Fitting an antibody to a thioredoxin-like domain

How does an antibody grip a surface made largely of loops, where exposed backbone and small polar side chains lie among arginines and scattered hydrophobic groups? Burying a polar group strips away its water, so the binder must offer hydrogen bonds as well as a matching shape. The target posing this problem is a bacterial thioredoxin-like fold domain-containing protein.

Target sequence: MAQRHIEVFTTGCPGCEPAVNLVHEMAGPNCQVVVRDLRSNGDATAKAAEYGITRVPAVVVDGRVAECCTGAHGPTREGLSAAGVGRC

Starting antibody Fv: VH: QVQLVQSGGGVVQPRRSLRLSCAASGFTFSDYFLHWVRQAPGKGLEWVAVITSERGKQYYADSVKGRFTVSRDNSKNTLYLQMNSLRAEDTSVYYCARPGDLEEEGVYFLGLLHTWGQGTLVTVSS VL: QPVLTQPPSASGSPGQRVTISCSGSSSIIGSEDANWYQQLPGTAPKLLIYSSNGRPSGVPDRFSGSKSGTSASLAISGLQSEDEAVYYCAAFDRRRGGGLVFGGGTKLTVL

In silico complex, binder last:
Amino acid sequence: MAQRHIEVFTTGCPGCEPAVNLVHEMAGPNCQVVVRDLRSNGDATAKAAEYGITRVPAVVVDGRVAECCTGAHGPTREGLSAAGVGRC
Amino acid sequence: QVQLVQSGGGVVQPRRSLRLSCAASGFTFSDYFLHWVRQAPGKGLEWVAVITSERGKQYYADSVKGRFTVSRDNSKNTLYLQMNSLRAEDTSVYYCARPGDLEEEGVYFLGLLHTWGQGTLVTVSS
Amino acid sequence: QPVLTQPPSASGSPGQRVTISCSGSSSIIGSEDANWYQQLPGTAPKLLIYSSNGRPSGVPDRFSGSKSGTSASLAISGLQSEDEAVYYCAAFDRRRGGGLVFGGGTKLTVL
Repeated sequence: MAQRHIEVFTTGCPGCEPAVNLVHEMAGPNCQVVVRDLRSNGDATAKAAEYGITRVPAVVVDGRVAECCTGAHGPTREGLSAAGVGRC
Repeated sequence: QVQLVQSGGGVVQPRRSLRLSCAASGFTFSDYFLHWVRQAPGKGLEWVAVITSERGKQYYADSVKGRFTVSRDNSKNTLYLQMNSLRAEDTSVYYCARPGDLEEEGVYFLGLLHTWGQGTLVTVSS
Repeated sequence: QPVLTQPPSASGSPGQRVTISCSGSSSIIGSEDANWYQQLPGTAPKLLIYSSNGRPSGVPDRFSGSKSGTSASLAISGLQSEDEAVYYCAAFDRRRGGGLVFGGGTKLTVL
């Protein structure tokens, strides 16, 4: 099966670490999980702009922003599962 | 309580420089993006710049790119705006602002300017 | 040039409902991103509405927001004299990763 590519966009927000932990818990060994901290000197802010991300935590599965992560609510297990997290 | 207290404004001649300061208290300064927004007399709000962290990224409005530099010193909880090559059209009240977060969900909105400084007037005139 | 368009003025009588519109291109208003700020004379702006329809703690429930397509609206019910201010909509500029765009502002007069 093809390996899923999961990106988790974060800052120092209180909800960010729980979201990262949940994604890691749900991802299997064949999922590639990358944490992108928007405070870094890397490309996290540029990637967030490409995806249209305006709030964190946000989760992107195979290049698509998970629907659980586009409103005022943080990621849920149900929403992440629906987006394909855990089907790696 | 979350506060942003500004200083460093004044009257300055064209093509000169000025540095604005914004002192923060009541939150973990290093965790937050910080913005500058300006307002020319009798005009609307114009976004100027954002800085993501002390060693992170800076983004600028086209109107100030190459002339203004945003920076911060996390050890002093202070945000700065260095304004070089000043022009008459830079005359404005300058605000610093911090993005907000939602307590219930722990969700941070990157461009939601919840807390604003009191504003600092910069007048660029001969 | 990304632009958020607001009417330059609006008015209403005490107790009435007033709606202020904000429209932009699809590249600017992407749904939940519209925010509203109130600016009283001589003061810094104050956050009034976030994410199109959210209300921060301390903002009365007579202020509400909504969106439809590339347009956002601020509604003020039970209008009061202290609501006389300039109201700005704002959105993320999705092309810049962190930039903001403000509308031109709507000056609300309470008659």

All structures and binding effects here are computed rather than measured, and may be mistaken. Numbering is sequential along each chain. Antibody residues carry VH or VL, and the others belong to the target. Each mutant is compared with the parent sequence, the best design so far.

At the start, VH Gly106, VH Tyr108 and VH Leu110 in CDR-H3 form backbone hydrogen bonds with Gly15, Val56 and Thr54, respectively. CDR-H1 and CDR-H2 meet the stretch from Leu38 to Thr45, while VL lies against Gly52 and Thr54.

What happens with asparagine in place of VH Gly56, arginine in place of VH Tyr108 and tyrosine in place of VH Phe109?

Result: Predicted binding is greatly reduced. The arginine keeps the backbone bond to Val56 and adds a hydrogen bond to Thr11, but the new tyrosine loses contact with Ala72. In CDR-H2, the asparagine bonds to Ser40 while its neighbours release Asn41 and Thr45.

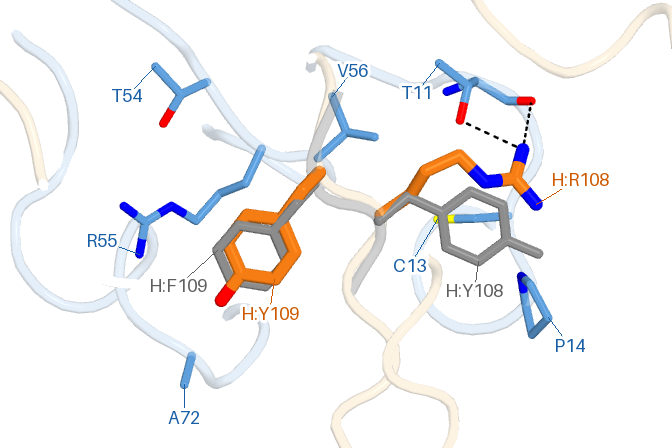
Arginine at VH 108 and tyrosine at VH 109 are shown with Thr11, Val56 and Ala72, with old side chains gray, new ones orange and target residues blue. The close-ups each come from a single predicted structure, whose polar contacts are dashed; a bond that most other predictions lack is treated as absent in the text.

What about aspartate in place of VH Ser30, arginine in place of VH Ser53 and phenylalanine in place of VL Glu32?

Result: The calculation strongly disfavors this mutant and finds no reliable binding arrangement. In the parent, VH Ser53 bonds to the backbone of Arg39, so an arginine there may bring crowding and charge repulsion.

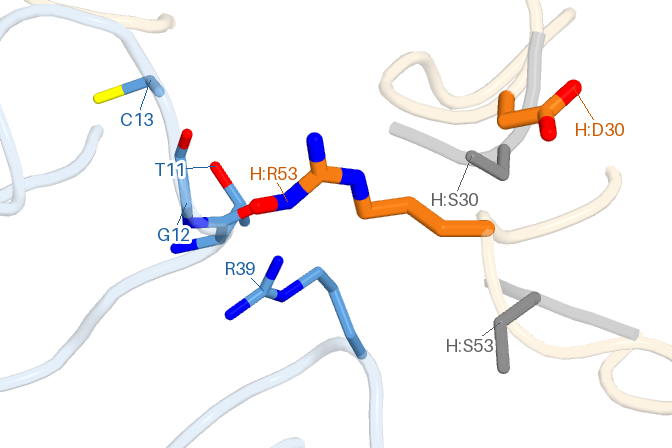
Arginine at VH 53 and aspartate at VH 30 appear with Gly12 and Arg39.

How does the antibody fare with serine in place of VH Asp31, leucine in place of VH Phe33 and leucine in place of VL Glu32?

Result: These substitutions are expected to hurt. CDR-H1 gives up both its salt bridge to Arg39 and its aromatic packing against Leu38. New hydrogen bonds from VL Arg94 apparently do not compensate.

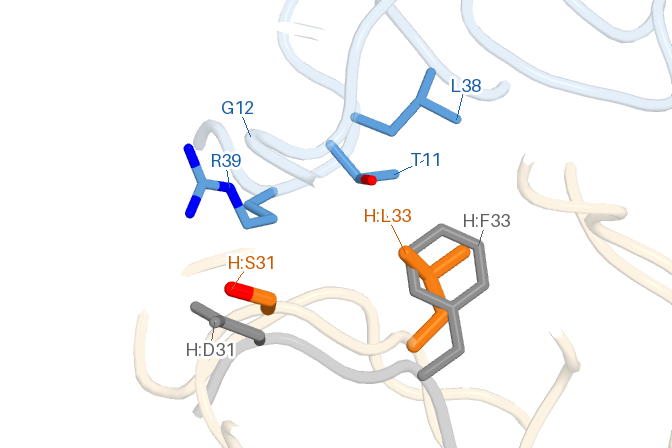
Serine at VH 31 and leucine at VH 33 appear with Leu38 and Arg39.

What follows from glycine in place of VH Arg55, arginine in place of VH Lys57 and threonine in place of VH Glu105?

Result: The combination is predicted to be highly deleterious. The parent's lysine rests against Asn41 and its glutamate against His73, but the mutant's placement is too uncertain to explain the loss.

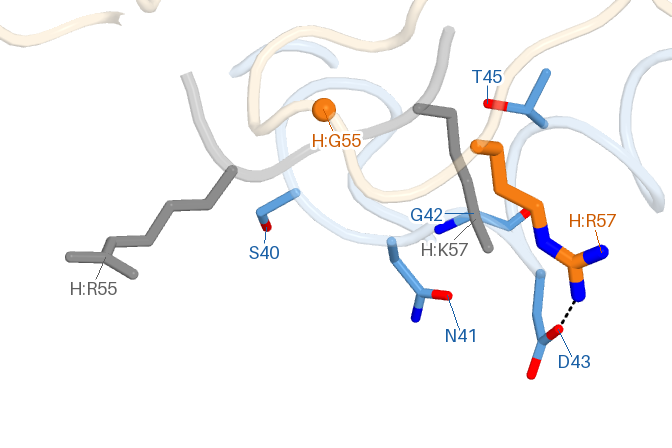
Arginine at VH 57 and glycine at VH 55 appear with Asn41 and Thr45.

What is the effect of serine in place of VH Tyr59, glutamine in place of VH Leu110 and glutamine in place of VL Phe92?

Result: Predicted binding is sharply reduced, and no dependable complex emerges. The original leucine and phenylalanine both press against Thr54, and polar replacements may cover its methyl group poorly.

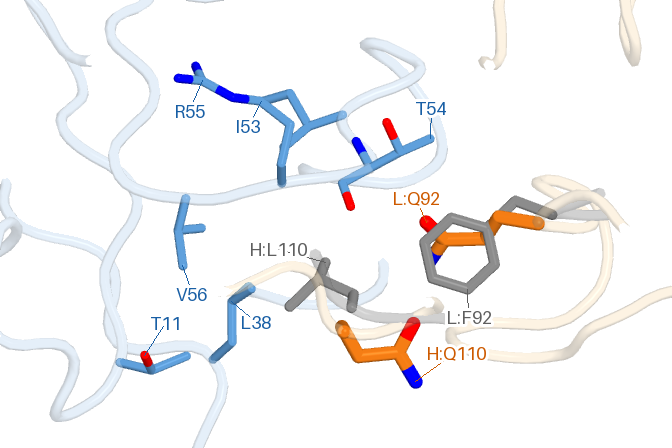
Glutamines at VH 110 and VL 92, overlaid on the parent's pose, appear with Leu38 and Thr54.

What about serine in place of VH Gly56, leucine in place of VL Glu32 and asparagine in place of VL Phe92?

Result: This mutant is disfavored by the calculation. The asparagine still meets Thr54, while the serine and leucine make no lasting contact. CDR-H2 loses interactions with Asn41 and Thr45, which may contribute.

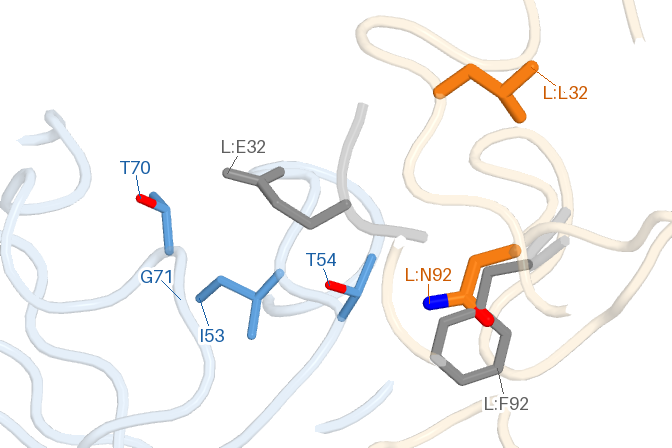
Asparagine at VL 92 and leucine at VL 32 appear with Thr54 and Gly71.

What happens with glutamate in place of VH Tyr59, aspartate in place of VH Gly106 and aspartate in place of VL Gly97?

Result: Predicted binding is essentially unchanged, and the parent sequence stays. The VH substitutions forfeit hydrogen bonds to Thr45 and Gly15. The VL aspartate gains contact with the helix at Thr45 and Ala46, perhaps offsetting them.

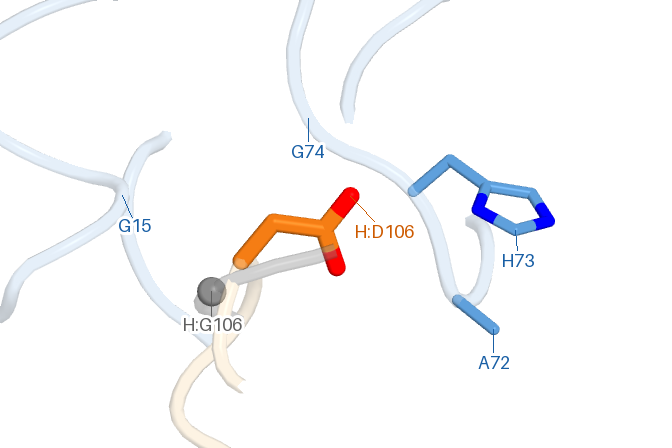
Aspartate at VH 106 appears with Gly15 and His73.

What comes of proline in place of VH Tyr108, phenylalanine in place of VH Leu110 and serine in place of VL Asp33?

Result: They are expected to hurt badly, and the binding geometry is unresolved. Proline lacks an amide hydrogen and could disrupt backbone pairing with Val56. The other substitutions both alter partners of Thr54.

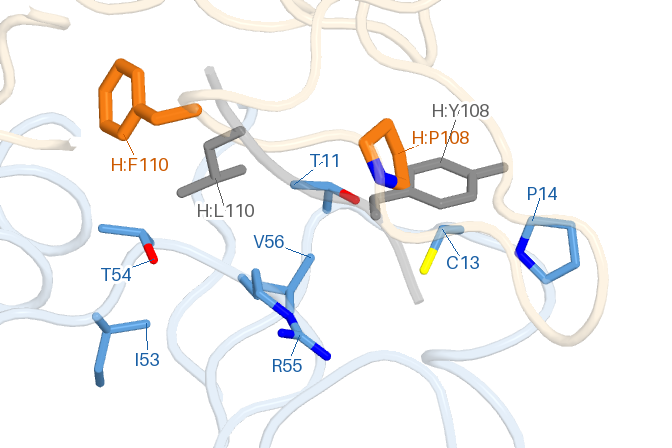
Phenylalanine at VH 110 and proline at VH 108 appear with Thr54 and Val56.

How about glycine in place of VH Arg55, threonine in place of VH Glu105 and leucine in place of VL Phe92?

Result: The calculation heavily disfavors the mutant and cannot place it reliably. Losing the ring against Thr54 may matter, as may extra flexibility from glycine in CDR-H2, but their effects cannot be separated.

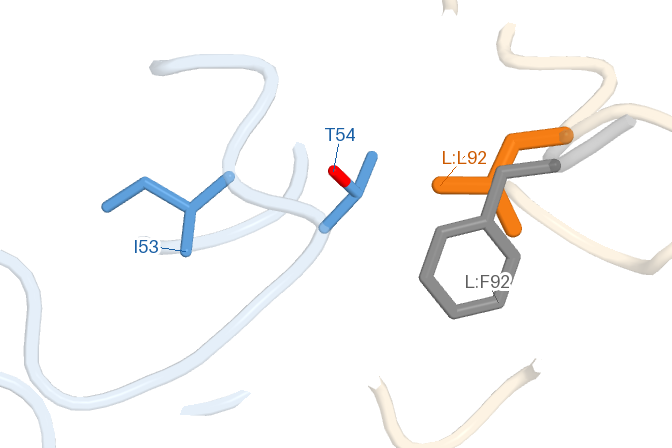
Leucine at VL 92, overlaid on the parent's pose, appears with Ile53 and Thr54.

What follows from glutamine in place of VH Thr52, arginine in place of VH Gly111 and tyrosine in place of VL Phe92?

Result: This set is predicted to be strongly deleterious, with no trustworthy model of the complex. Each substitution adds bulk, the first near Leu38 and Thr45 and the others near Thr54, so crowding is plausible.

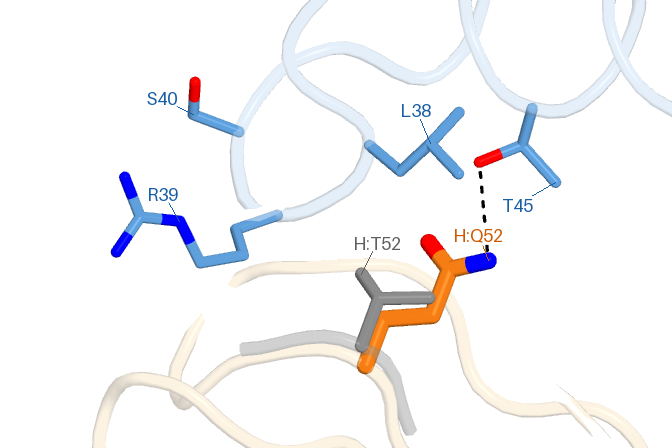
Glutamine at VH 52 appears with Leu38, Arg39 and Thr45.

What is the effect of methionine in place of VH Val107, glutamine in place of VH Phe109 and serine in place of VL Glu32?

Result: Predicted binding is much reduced. Methionine extends the valine's reach to Val56, Pro57 and Gly74, but glutamine loses the ring's contact with Ala72, and interactions with Asn41, Thr45 and Thr54 lapse elsewhere. Wider contact at one position need not benefit the whole interface.

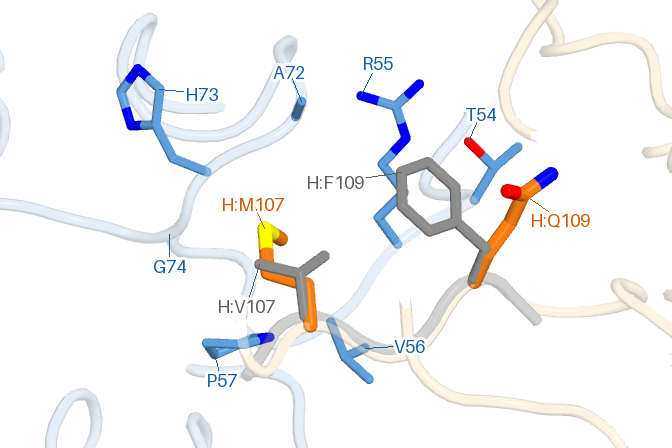
Methionine at VH 107 and glutamine at VH 109 appear with Arg55, Pro57 and Ala72.

What about asparagine in place of VH Thr52, leucine in place of VH Gly106 and lysine in place of VH Tyr108?

Result: The substitutions are expected to hurt greatly, and the new contacts are uncertain. Lysine may be a poor stand-in for the ring against Cys13 and Val56, and leucine may crowd the loop near Gly15.

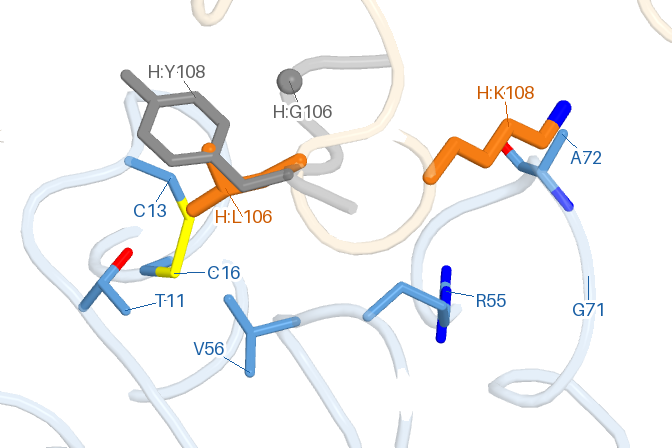
Leucine at VH 106 and lysine at VH 108, overlaid on the parent's pose, appear with Cys13 and Val56.

What comes of proline in place of VH Gly56, histidine in place of VH Tyr59 and lysine in place of VH Gly111?

Result: The mutant is strongly disfavored by the calculation and has no well-defined bound position. Proline may distort CDR-H2, and lysine may not fit where glycine grazes Thr54.

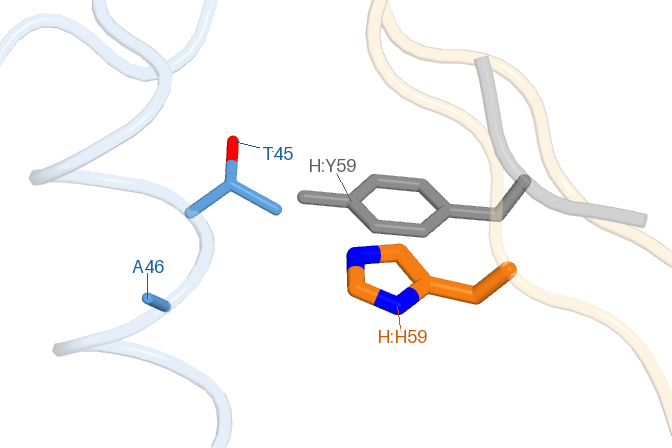
Histidine at VH 59 appears with Thr45 and Ala46.

What happens with glutamate in place of VH Asp101, threonine in place of VH Glu105 and phenylalanine in place of VL Gly97?

Result: Predicted binding is improved, and this mutant becomes the parent sequence. The longer glutamate reaches Pro14, and threonine trades packing against His73 for a hydrogen bond to the Ala72 backbone. Phenylalanine covers Leu38, Thr45, Ala48 and Ala49, where glycine offers little. The same threonine occurs in two disfavored mutants, so its companions seem to matter.

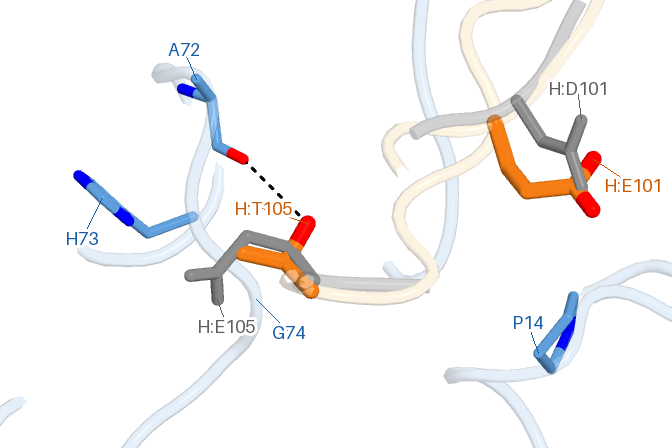
Threonine at VH 105 and glutamate at VH 101 appear with Pro14 and Ala72.

How about arginine in place of VH Lys57, glycine in place of VL Arg94 and alanine in place of VL Phe97?

Result: The set is predicted to be neutral and is not kept. Alanine gives up the ring's packing, while the new arginine bonds to the backbone of Asn41 and Gly42, and VL Arg95 engages Glu50 and Gly52. These gains may compensate, or the ring may contribute little.

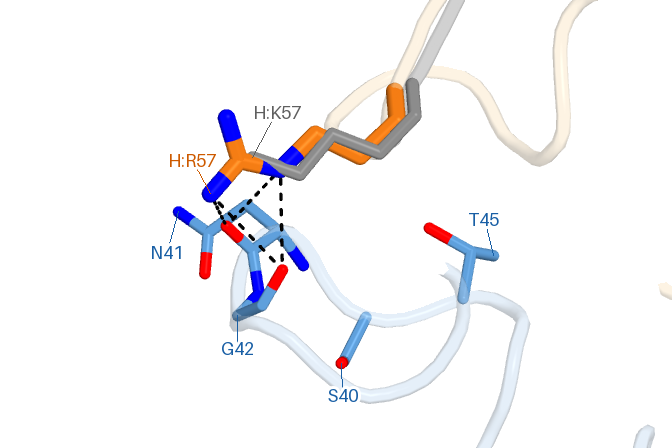
Arginine at VH 57 appears with Asn41 and Gly42.

What follows from serine in place of VH Gly56, tyrosine in place of VH Phe109 and alanine in place of VH Gly111?

Result: Together they are predicted to be beneficial, and all pass into the parent sequence. Tyrosine preserves packing against Arg55 and Ala72 and adds hydrogen bonds to the backbone of Gly71 and Ala72, presumably through its hydroxyl. Serine and alanine make little contact, though CDR-H2 rearranges its interactions. The tyrosine and serine each occur in an earlier disfavored mutant, so any benefit may depend on context.

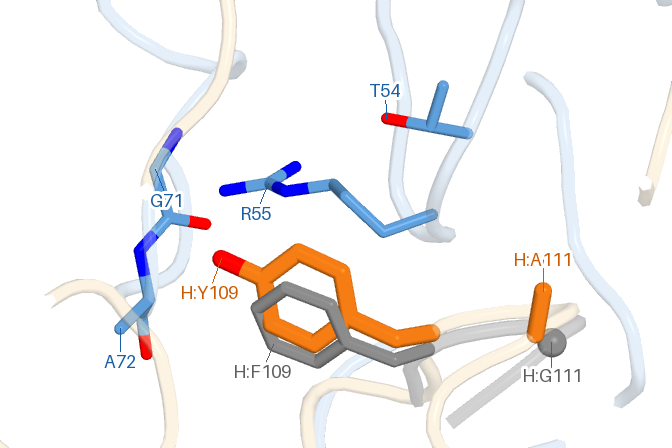
Tyrosine at VH 109 and alanine at VH 111 appear with Arg55, Gly71 and Ala72.

What is the effect of arginine in place of VH Lys57, leucine in place of VL Glu32 and valine in place of VL Arg96?

Result: Predicted binding is about the same, so the parent sequence stands. Arginine adds a bond to the Gly42 backbone and contact with Ala46 without evident gain. Neither new VL side chain engages the target steadily.

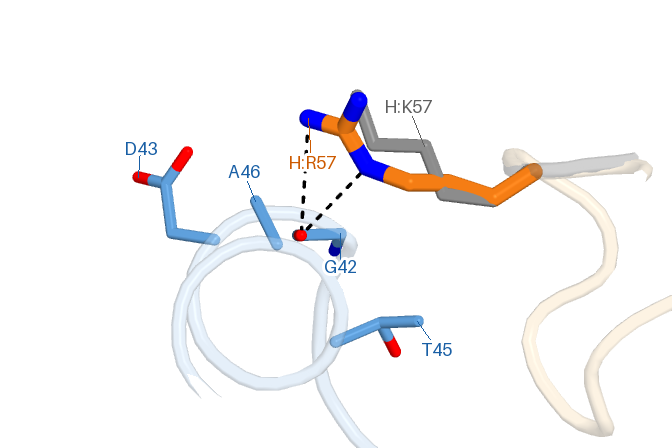
Arginine at VH 57 appears with Gly42, Thr45 and Ala46.

What about aspartate in place of VH Glu54, arginine in place of VL Ser31 and alanine in place of VL Leu100?

Result: They are expected neither to help nor to hurt, and are not adopted. The shorter aspartate loses contact with Arg39 and Asn41 but keeps the hydrogen bond to Thr45, which may matter more. Both VL positions lack persistent contacts before and after.

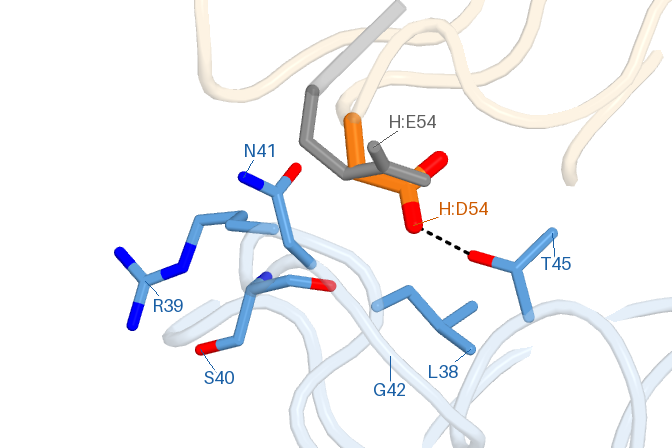
Aspartate at VH 54 appears with Arg39, Ser40 and Thr45.

The best design carries serine at VH 56, glutamate at VH 101, threonine at VH 105, tyrosine at VH 109, alanine at VH 111 and phenylalanine at VL 97. Its predicted binding is greatly improved over the start, and its interface is modelled with confidence.

Final sequence: VH: QVQLVQSGGGVVQPRRSLRLSCAASGFTFSDYFLHWVRQAPGKGLEWVAVITSERSKQYYADSVKGRFTVSRDNSKNTLYLQMNSLRAEDTSVYYCARPGELEETGVYYLALLHTWGQGTLVTVSS VL: QPVLTQPPSASGSPGQRVTISCSGSSSIIGSEDANWYQQLPGTAPKLLIYSSNGRPSGVPDRFSGSKSGTSASLAISGLQSEDEAVYYCAAFDRRRFGGLVFGGGTKLTVL

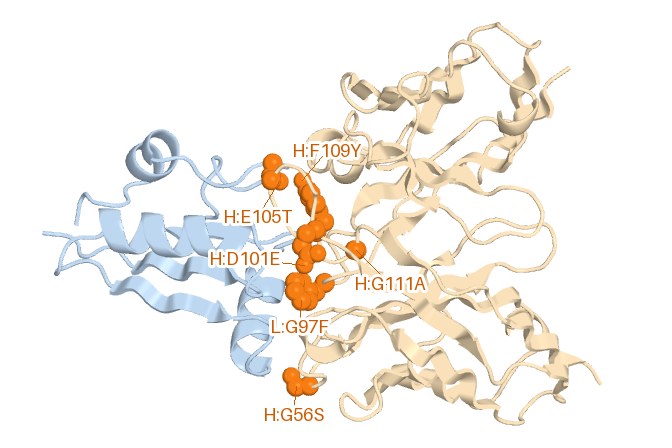
The final complex shows the target in pale blue and the antibody in pale orange, with substituted side chains as orange spheres.

For this target, the predictions favor a CDR-H3 that pairs its backbone with Thr54 and Val56, with tyrosine at VH 108 against Cys13, an aromatic ring at VH 109 against Arg55 and Ala72, and leucine at VH 110 against Leu38. Around that core, they favor keeping phenylalanines at VH 33 and VL 92, and aspartate at VH 31 facing Arg39. Predicted gains accompany hydroxyl-bearing side chains at VH 105 and VH 109 near the Ala72 backbone, glutamate at VH 101 reaching Pro14 and, less clearly, a ring at VL 97 on the helix. Lysine or arginine can serve at VH 57, and either acid at VH 54.

The predictions disfavor combinations that strip the core's rings, put proline at VH 56 or VH 108, or place long side chains at VH 52, VH 53 or VH 111. Because every substitution is tested alongside others, each preference for a single position remains an inference.